Side-chain substitutions in a minibinder for a Flavobacterium nucleotidyltransferase

The target is a nucleotidyltransferase from Flavobacterium.

Target sequence: MLDNYIKQKVDLVSYSQVELSNIANTLSYLKNIVNYQPDFREPFLGGSYKRATMVKGVSDVDVYFRYVGSGNPQSALAVLKNCLLQSYPNTPIKQDKPSILVDFQKIPINITPYKEDNFGNLSIPDKNLLYWQSMSFGELEQNIIALRRQNSKFIDLIKILKLWNFNHRKGIKNFEIEKRVCSLYLGRQLYQNNLSEMMIHFFNNNGYQSDAVKMQLLRNNIHSNSNYNWINFIENRKTYF

Starting minibinder: SPPAASAREAAAAFGPNDPEAKRELEELEEELEELLDELIKSGSSSTTVEVVRALLELVRELLRAYDR

In silico complex, binder last:
């Protein structure tokens, strides 16, 4: 049944508890390295890692270090990059504005400096690394907590949509997928009871009508050969119907 | 029927100015035409053929909405 195949794929691309432990250990090493830097303070975790909505091969682990120095964003990133290169000279490190991306044995960690003013207002570097621009944390986190309590299948929906977005190269920001699912479902009594119906609802409400039709073919088990199946759809393999 | 309900839902959500969405629907129209031909040729059930005809008509309605 299609919905069981969708759920199996969600489980396959979700991190296990062992894998989450390994991520936590890696973050502990990063904390120790950065804590030797006088311009940085203890990190906080964010993004899909904090929200427990990560997809293997798609999501980064987001870490934010508080910058307490007087430099501009480029200076803050240079300090982070230099301390990471000293500690991990053989680890791939890449600047991915406004952040540094570090790949620890296929755990991609995205490290972002941030500032906090005396009123608790947060800022991160702009895309050109010229100034600190305002940002907000927490609204999406609270909305995802509420969404999960409403129905944990919506978290599965978020994960499968992130995978679809990645494999089909739709170019949607992953946090935007989470926001759109919240917009469709948070606080509403409307229940599609299965993941395939939820995916179709998302597709129809976000302008992906061709994907909605393809999902309807899958729901009806309509194909002229065995190559039109769930796996080939979700992995965006060229198929004949 | 499910295909008619899908057309109304899609029409309500339709974004009028996305040329990539139109191109994807045009490609899907061609793929559905080929699928329909293969299902008829292989002697598939009339229920299966009718569902594909309804989905093809849905895609054609969506494409007509782009031209308005």
């Amino acid at each position: 049944m299609l919905d069981n195949y969708i759920k199996q794929k969600v489980d396959l691309v979700s991190y296990s508890q062992v894998e989450l432990s390994n991520i936590a250990n890696t973050l502990s090493y990063l904390k120790n390295i950065v804590n030797y830097q006088p311009d940085f303070r203890e990190p906080f975790l964010g993004g899909s890692y904090k929200r427990a909505t990560m997809v293997k091969g798609v999501s980064d682990v987001d870490v934010y270090f508080r910058y307490v120095g007087s430099g501009n964003p480029q200076s803050a990133l240079a300090v982070l990059k230099n301390c990471l290169l000293q500690s991990y000279p053989n680890t791939p490190i890449k600047q991915d504005k406004p952040s540094i991306l570090v790949d620890f044995q296929k755990i991609p960690i995205n490290i972002t400096p941030y500032k906090e003013d005396n009123f608790g207002n947060l800022s991160i570097p702009d895309k050109n690394l010229l100034y600190w621009q305002s940002m907000s944390f927490g609204e999406l986190e609270q909305n995802i907590i509420a969404l999960r309590r409403q129905n944990s299948k919506f978290i599965d929906l978020i994960k499968i949509l992130k995978l679809w977005n990645f494999n089909h190269r739709k170019g949607i920001k992953n946090f935007e997928i989470e926001k759109r699912v919240c917009s469709l479902y948070l606080g509403r009594q409307l229940y599609q009871n299965n993941l395939s119906e939820m995916m179709i609802h998302f597709f129809n409400n976000n302008g992906y009508q061709s994907d909605a039709v393809k999902m309807q073919l899958l729901r009806n088990n309509i194909h002229s050969n065995s190559n039109y199946n769930w796996i080939n759809f979700i992995e965006n393999r060229k198929t004949y119907f | 029927s499910p295909p008619a309900a899908s057309a109304r839902e899609a029409a309500a959500a339709f974004g009028p100015n996305d040329p990539e969405a139109k191109r994807e629907l045009e490609e899907l129209e061609e793929e559905l035409e080929e699928l329909l031909d293969e299902l008829i040729k292989s002697g598939s059930s009339s229920t299966t053929v009718e569902v594909v005809r309804a989905l093809l008509e849905l895609v054609r309605e969506l494409l007509r909405a782009y031209d308005r």

Every structure and binding outcome here is a computational prediction, and none comes from an assay.

Problem: What does isoleucine in place of Val52 do in the binder's third helix?

Solution: Predicted affinity decreases, so the starting design remains the parent sequence. Both side chains rest against target Ile222, but the binder shifts with isoleucine. The extra carbon may be hard to accommodate without moving the helix.

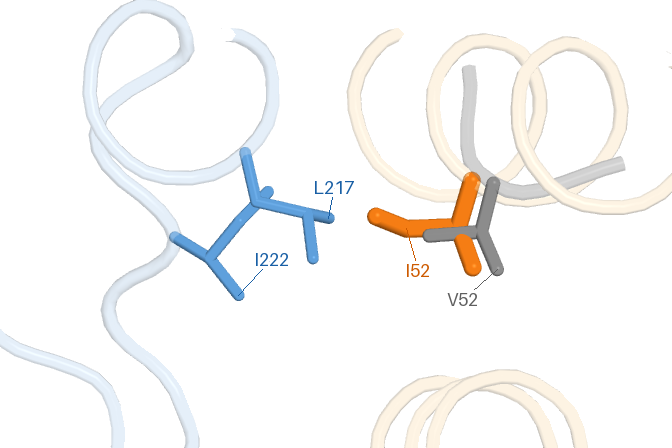
Isoleucine in place of Val52 near Leu217 and Ile222, with the old side chain gray, the new one orange and target residues blue. Dashes in these pictures mark polar contacts in a single prediction; only those that persist from model to model count as bonds in the text.

Problem: How does threonine in place of Ala10, in a binder loop, fare?

Solution: Predicted binding is essentially unchanged, and the parent sequence stays. Alanine only grazes target Asn204, and threonine finds no lasting partner, suggesting that this position contributes little.

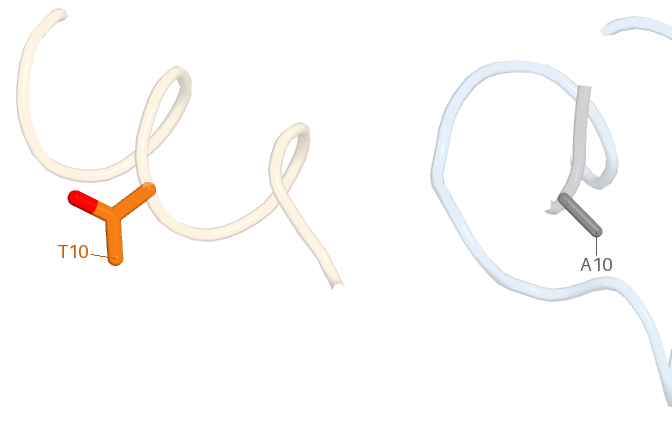
Threonine in place of Ala10, with the old binder overlaid on the new pose and no target residue close enough to draw.

Problem: What follows from valine in place of Leu62, in the third helix?

Solution: Predicted binding is improved, and this candidate becomes the parent sequence. Leucine lies against target Gln209, which the shorter valine only just reaches. Meanwhile, binder Leu25 gains contact with Gln209, and binder Val59 loses contact with target Val213. Less bulk beside the polar glutamine may let the neighboring helix settle closer.

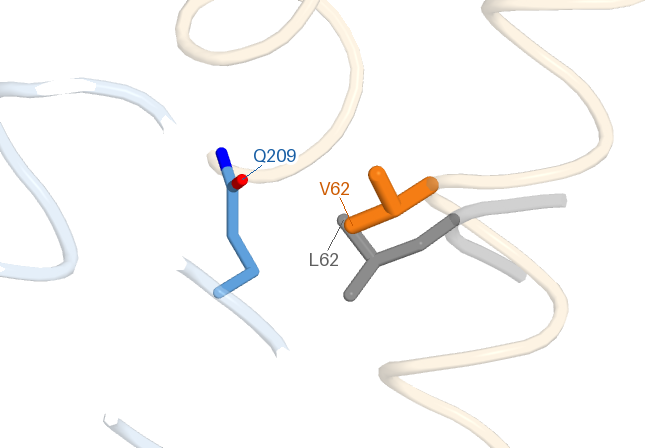
Valine in place of Leu62, beside target Gln209.

Problem: What about tyrosine in place of Phe14, in a binder loop?

Solution: Predicted affinity decreases sharply, so phenylalanine stays. It sits against target Asn206 and Gly207, whereas tyrosine merely brushes Gly207. Farther away, binder Leu28 and Glu31 lose target Phe241, and binder Leu35 trades target Leu217 for Ile222. Binder Val51 and Val59 pick up target Asn220 and Val213, respectively. The added hydroxyl may fit poorly, disturbing packing well beyond the loop.

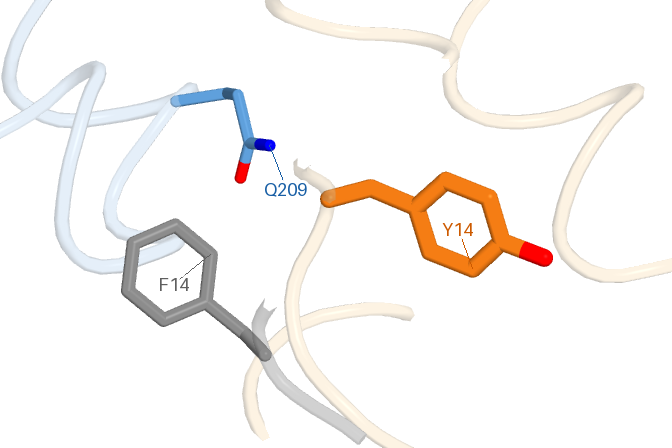
Tyrosine in place of Phe14 near target Gln209, with the old binder overlaid on the new pose.

Problem: How does the second helix respond to glutamate in place of Leu28?

Solution: The calculation strongly disfavors it. In the parent sequence, leucine nestles among target Ser210, Val213, Lys214 and Phe241, but with glutamate the binder cannot be placed reliably. Despite the nearby lysine, covering valine and phenylalanine with a charged group probably costs too much.

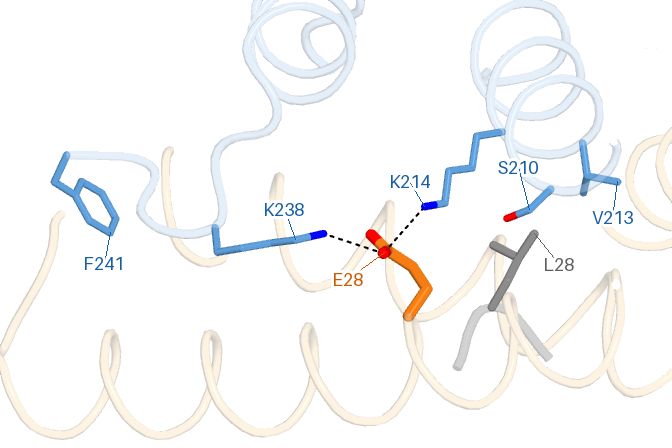
Glutamate in place of Leu28, with target Ser210, Val213, Lys214, Lys238 and Phe241.

Problem: What is the effect of arginine in place of Val51, in the third helix?

Solution: This candidate is expected to be a much weaker binder and is set aside. Valine makes a nonpolar contact with target Ile222, while the arginine version has no dependable bound arrangement. A long, charged side chain seems a poor replacement for that compact contact.

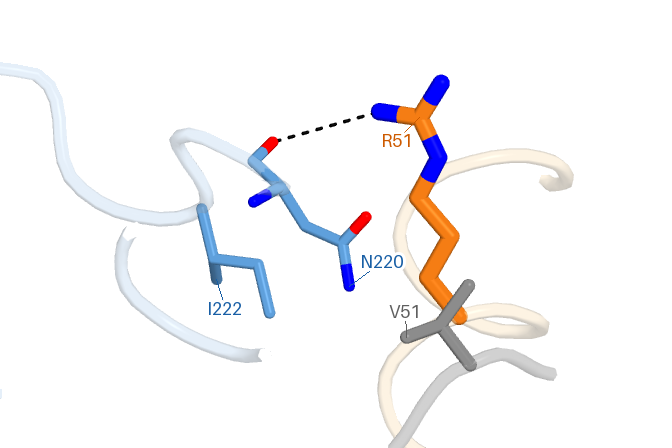
Arginine in place of Val51, near target Asn220 and Ile222.

Problem: What happens with methionine in place of Leu55, also in the third helix?

Solution: Predicted binding is greatly reduced, and leucine is kept. It meets Val213, Gln216 and Leu217 along a target helix, whereas methionine leaves the binder's position uncertain. Both are hydrophobic, so the site may depend on leucine's particular shape.

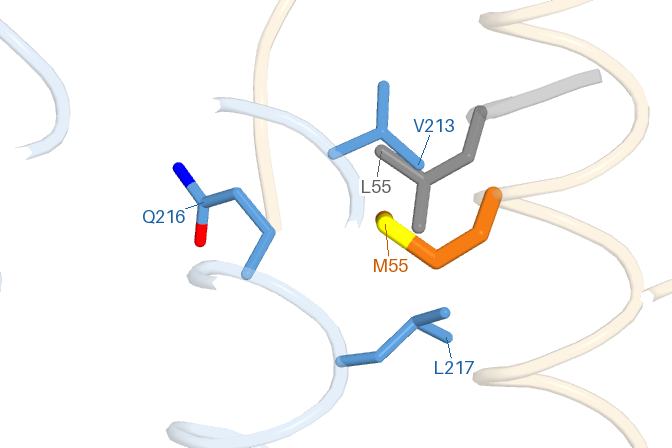
Methionine in place of Leu55, facing target Val213, Gln216 and Leu217.

Problem: How does the binder do with alanine in place of Leu28?

Solution: Predicted affinity drops steeply, and the parent sequence stands. No convincing complex emerges. Alanine's methyl group is probably too small to cover target Val213 and Phe241 as leucine does.

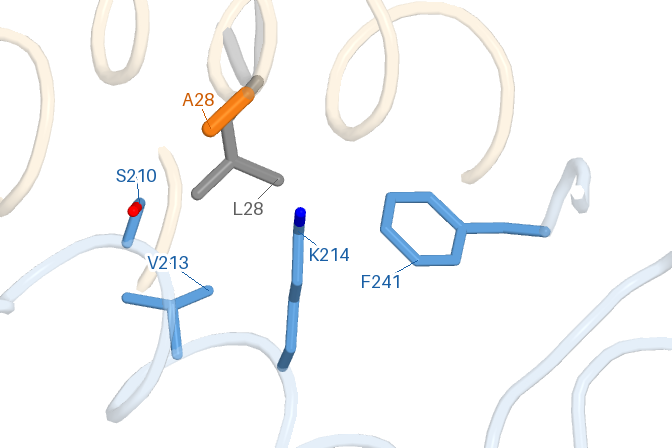
Alanine in place of Leu28, overlaid on the parent's pose with target Ser210, Val213, Lys214 and Phe241.

Problem: And tryptophan in place of Leu28?

Solution: This too is heavily disfavored by the calculation, which cannot settle on a placement for the binder. Tryptophan offers plenty of nonpolar surface, but its rigid rings likely exceed the space leucine occupies between target Val213 and Phe241.

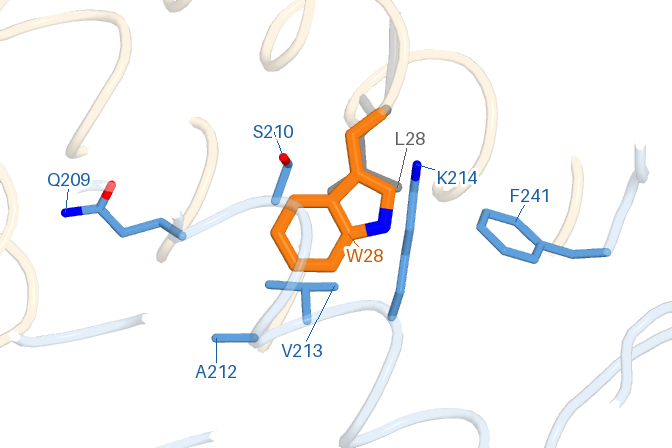
Tryptophan in place of Leu28, overlaid on the parent's pose near target Ser210, Val213, Lys214 and Phe241.

Problem: What comes of phenylalanine in place of Leu25, in the second helix?

Solution: Predicted binding is much reduced, so the substitution is dropped. Leucine lies against target Gln209 and Ser210, while phenylalanine yields no trustworthy pose. An aromatic ring may be too broad to sit so close to the target helix.

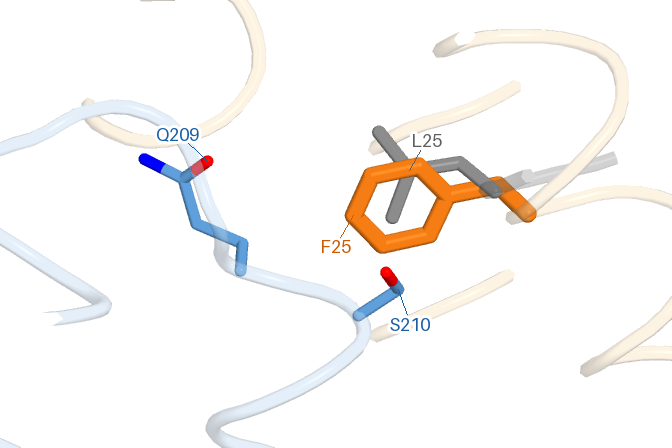
Phenylalanine in place of Leu25, beside target Gln209 and Ser210.

Problem: What does isoleucine in place of Leu35 do, farther along the second helix?

Solution: Predicted affinity decreases markedly, and leucine stays. It reaches target Leu217, His223, Ser224 and Phe241, whereas isoleucine only skims Leu217, Ile222 and Phe241. Binder Val59 regains target Val213, apparently without compensating. Isoleucine branches closer to the backbone, which may leave it unable to fill this site.

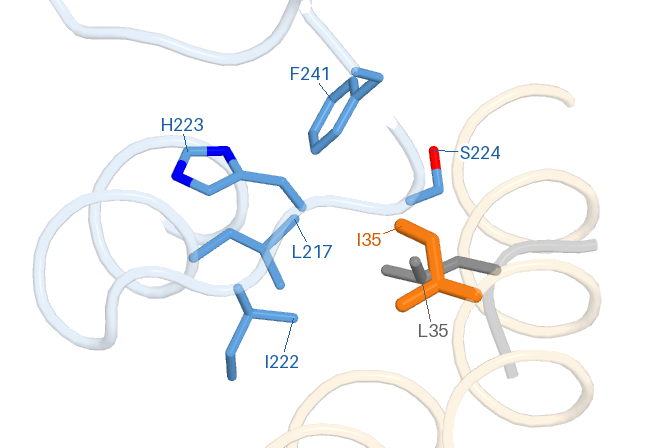
Isoleucine in place of Leu35, with target Leu217, Ile222, His223, Ser224 and Phe241.

Problem: How does serine in place of Glu24, in the second helix, compare with the parent sequence?

Solution: It is expected to be a far weaker binder and is not kept. Glutamate forms a salt bridge with target Lys170 and a hydrogen bond with Ser210, although it also lies near the negative Asp211. With serine, the bound arrangement is uncertain. Losing those polar links presumably outweighs any relief from repulsion.

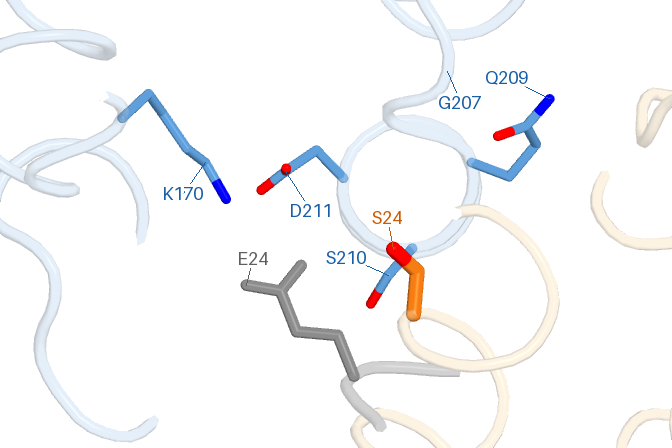
Serine in place of Glu24, near target Lys170, Ser210 and Asp211.

Problem: What results from isoleucine in place of Leu28?

Solution: Predicted binding falls a long way, leaving the parent sequence as it is. Leucine's fit against target Ser210, Val213, Lys214 and Phe241 gives way to an unreliable pose. Since these side chains are isomers, the difficulty probably lies in where their bulk sits.

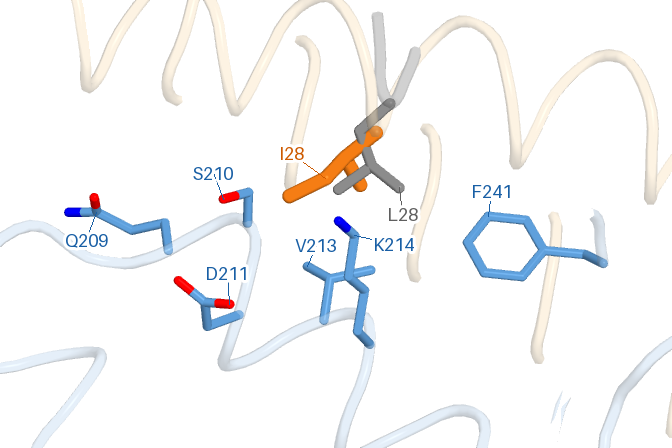
Isoleucine in place of Leu28, overlaid on the parent's pose near target Ser210, Val213, Lys214 and Phe241.

Problem: What about isoleucine in place of Leu55?

Solution: The calculation disfavors it by a wide margin and finds no secure placement for the binder. As with methionine, hydrophobic character alone seems insufficient to reproduce leucine's fit against target Val213, Gln216 and Leu217. Leucine is retained.

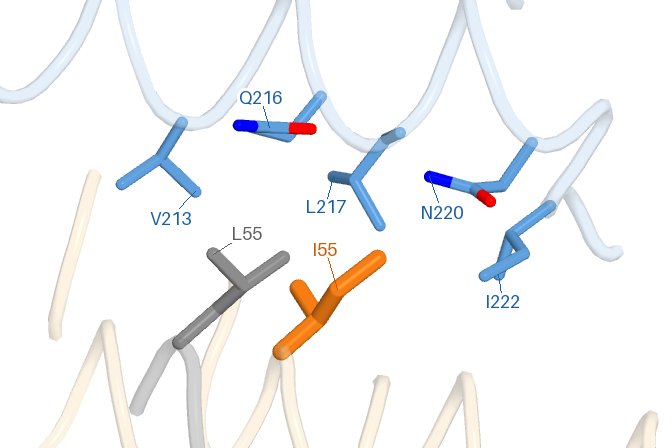
Isoleucine in place of Leu55, with target Val213, Gln216, Leu217, Asn220 and Ile222.

Problem: How does valine in place of Leu28 fare?

Solution: Predicted affinity increases, and this candidate, still carrying Val62, becomes the parent sequence. Valine keeps leucine's contacts with target Ser210, Val213 and Phe241 but lets go of Lys214. The binder shifts, and its Glu31 gains contact with target Tyr240. Valine may be large enough to cover the nonpolar patch, unlike alanine, yet compact enough to allow a seating that isoleucine's extra carbon prevents. The contacts alone do not explain so sharp a difference from isoleucine.

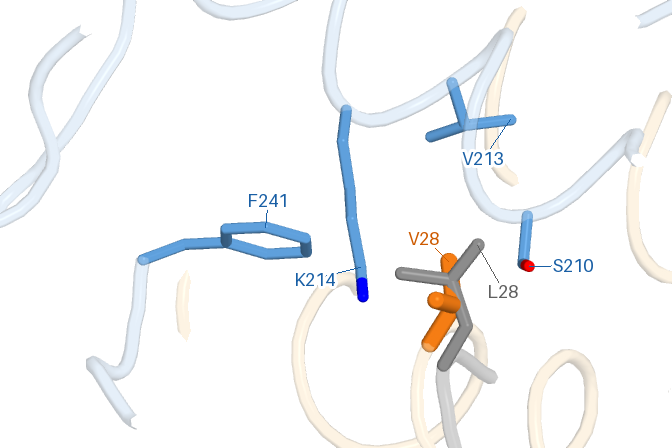
Valine in place of Leu28, among target Ser210, Val213, Lys214 and Phe241.

Problem: What does arginine in place of Glu38 do in the second helix?

Solution: Predicted binding is about the same, so glutamate stays. Both residues touch target Ser224, and arginine adds a hydrogen bond to it as the binder shifts. That bond may offer little over bonding to water, and the site shows no clear charge preference.

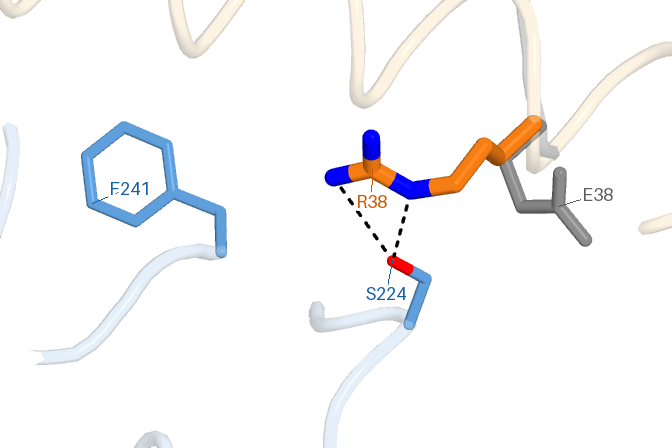
Arginine in place of Glu38, near target Ser224 and Phe241.

The best design overall carries valine in place of Leu62 and valine in place of Leu28. Its interface is modelled with confidence, and it is expected to be a much stronger binder than the starting design.

Final minibinder: SPPAASAREAAAAFGPNDPEAKRELEEVEEELEELLDELIKSGSSSTTVEVVRALLELVREVLRAYDR

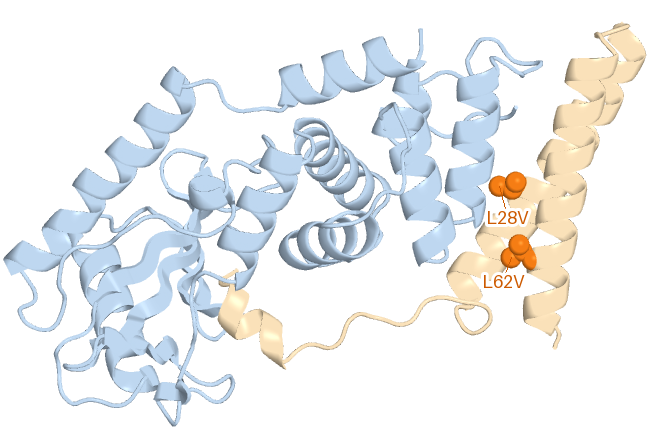
The final complex, with the target pale blue, the binder pale orange and the side chains that differ from the start as orange spheres.

For this target, the predictions favor closely fitted aliphatic side chains over Val213, Leu217, Ile222 and Phe241. On the binder, that means valine at position 28, leucine at 35 and 55, and valines at 51 and 52, supported by the untested Leu32 and Thr48. Around target Gln209, they favor leucine at binder position 25 and the smaller valine at 62. Binder Glu24 supplies the negative charge that pairs with target Lys170, and Phe14, which ends up against target Tyr208, is preferred over tyrosine. Binder positions 10 and 38 tolerate the substitutions tried, without predicted gain.

The calculations argue against glutamate at binder position 28, arginine at 51, aromatic bulk at 25 or 28, and cutting back to serine at 24 or alanine at 28. They also warn against treating hydrophobic residues as interchangeable: isoleucine is disfavored at 28, 35, 52 and 55, as is methionine at 55.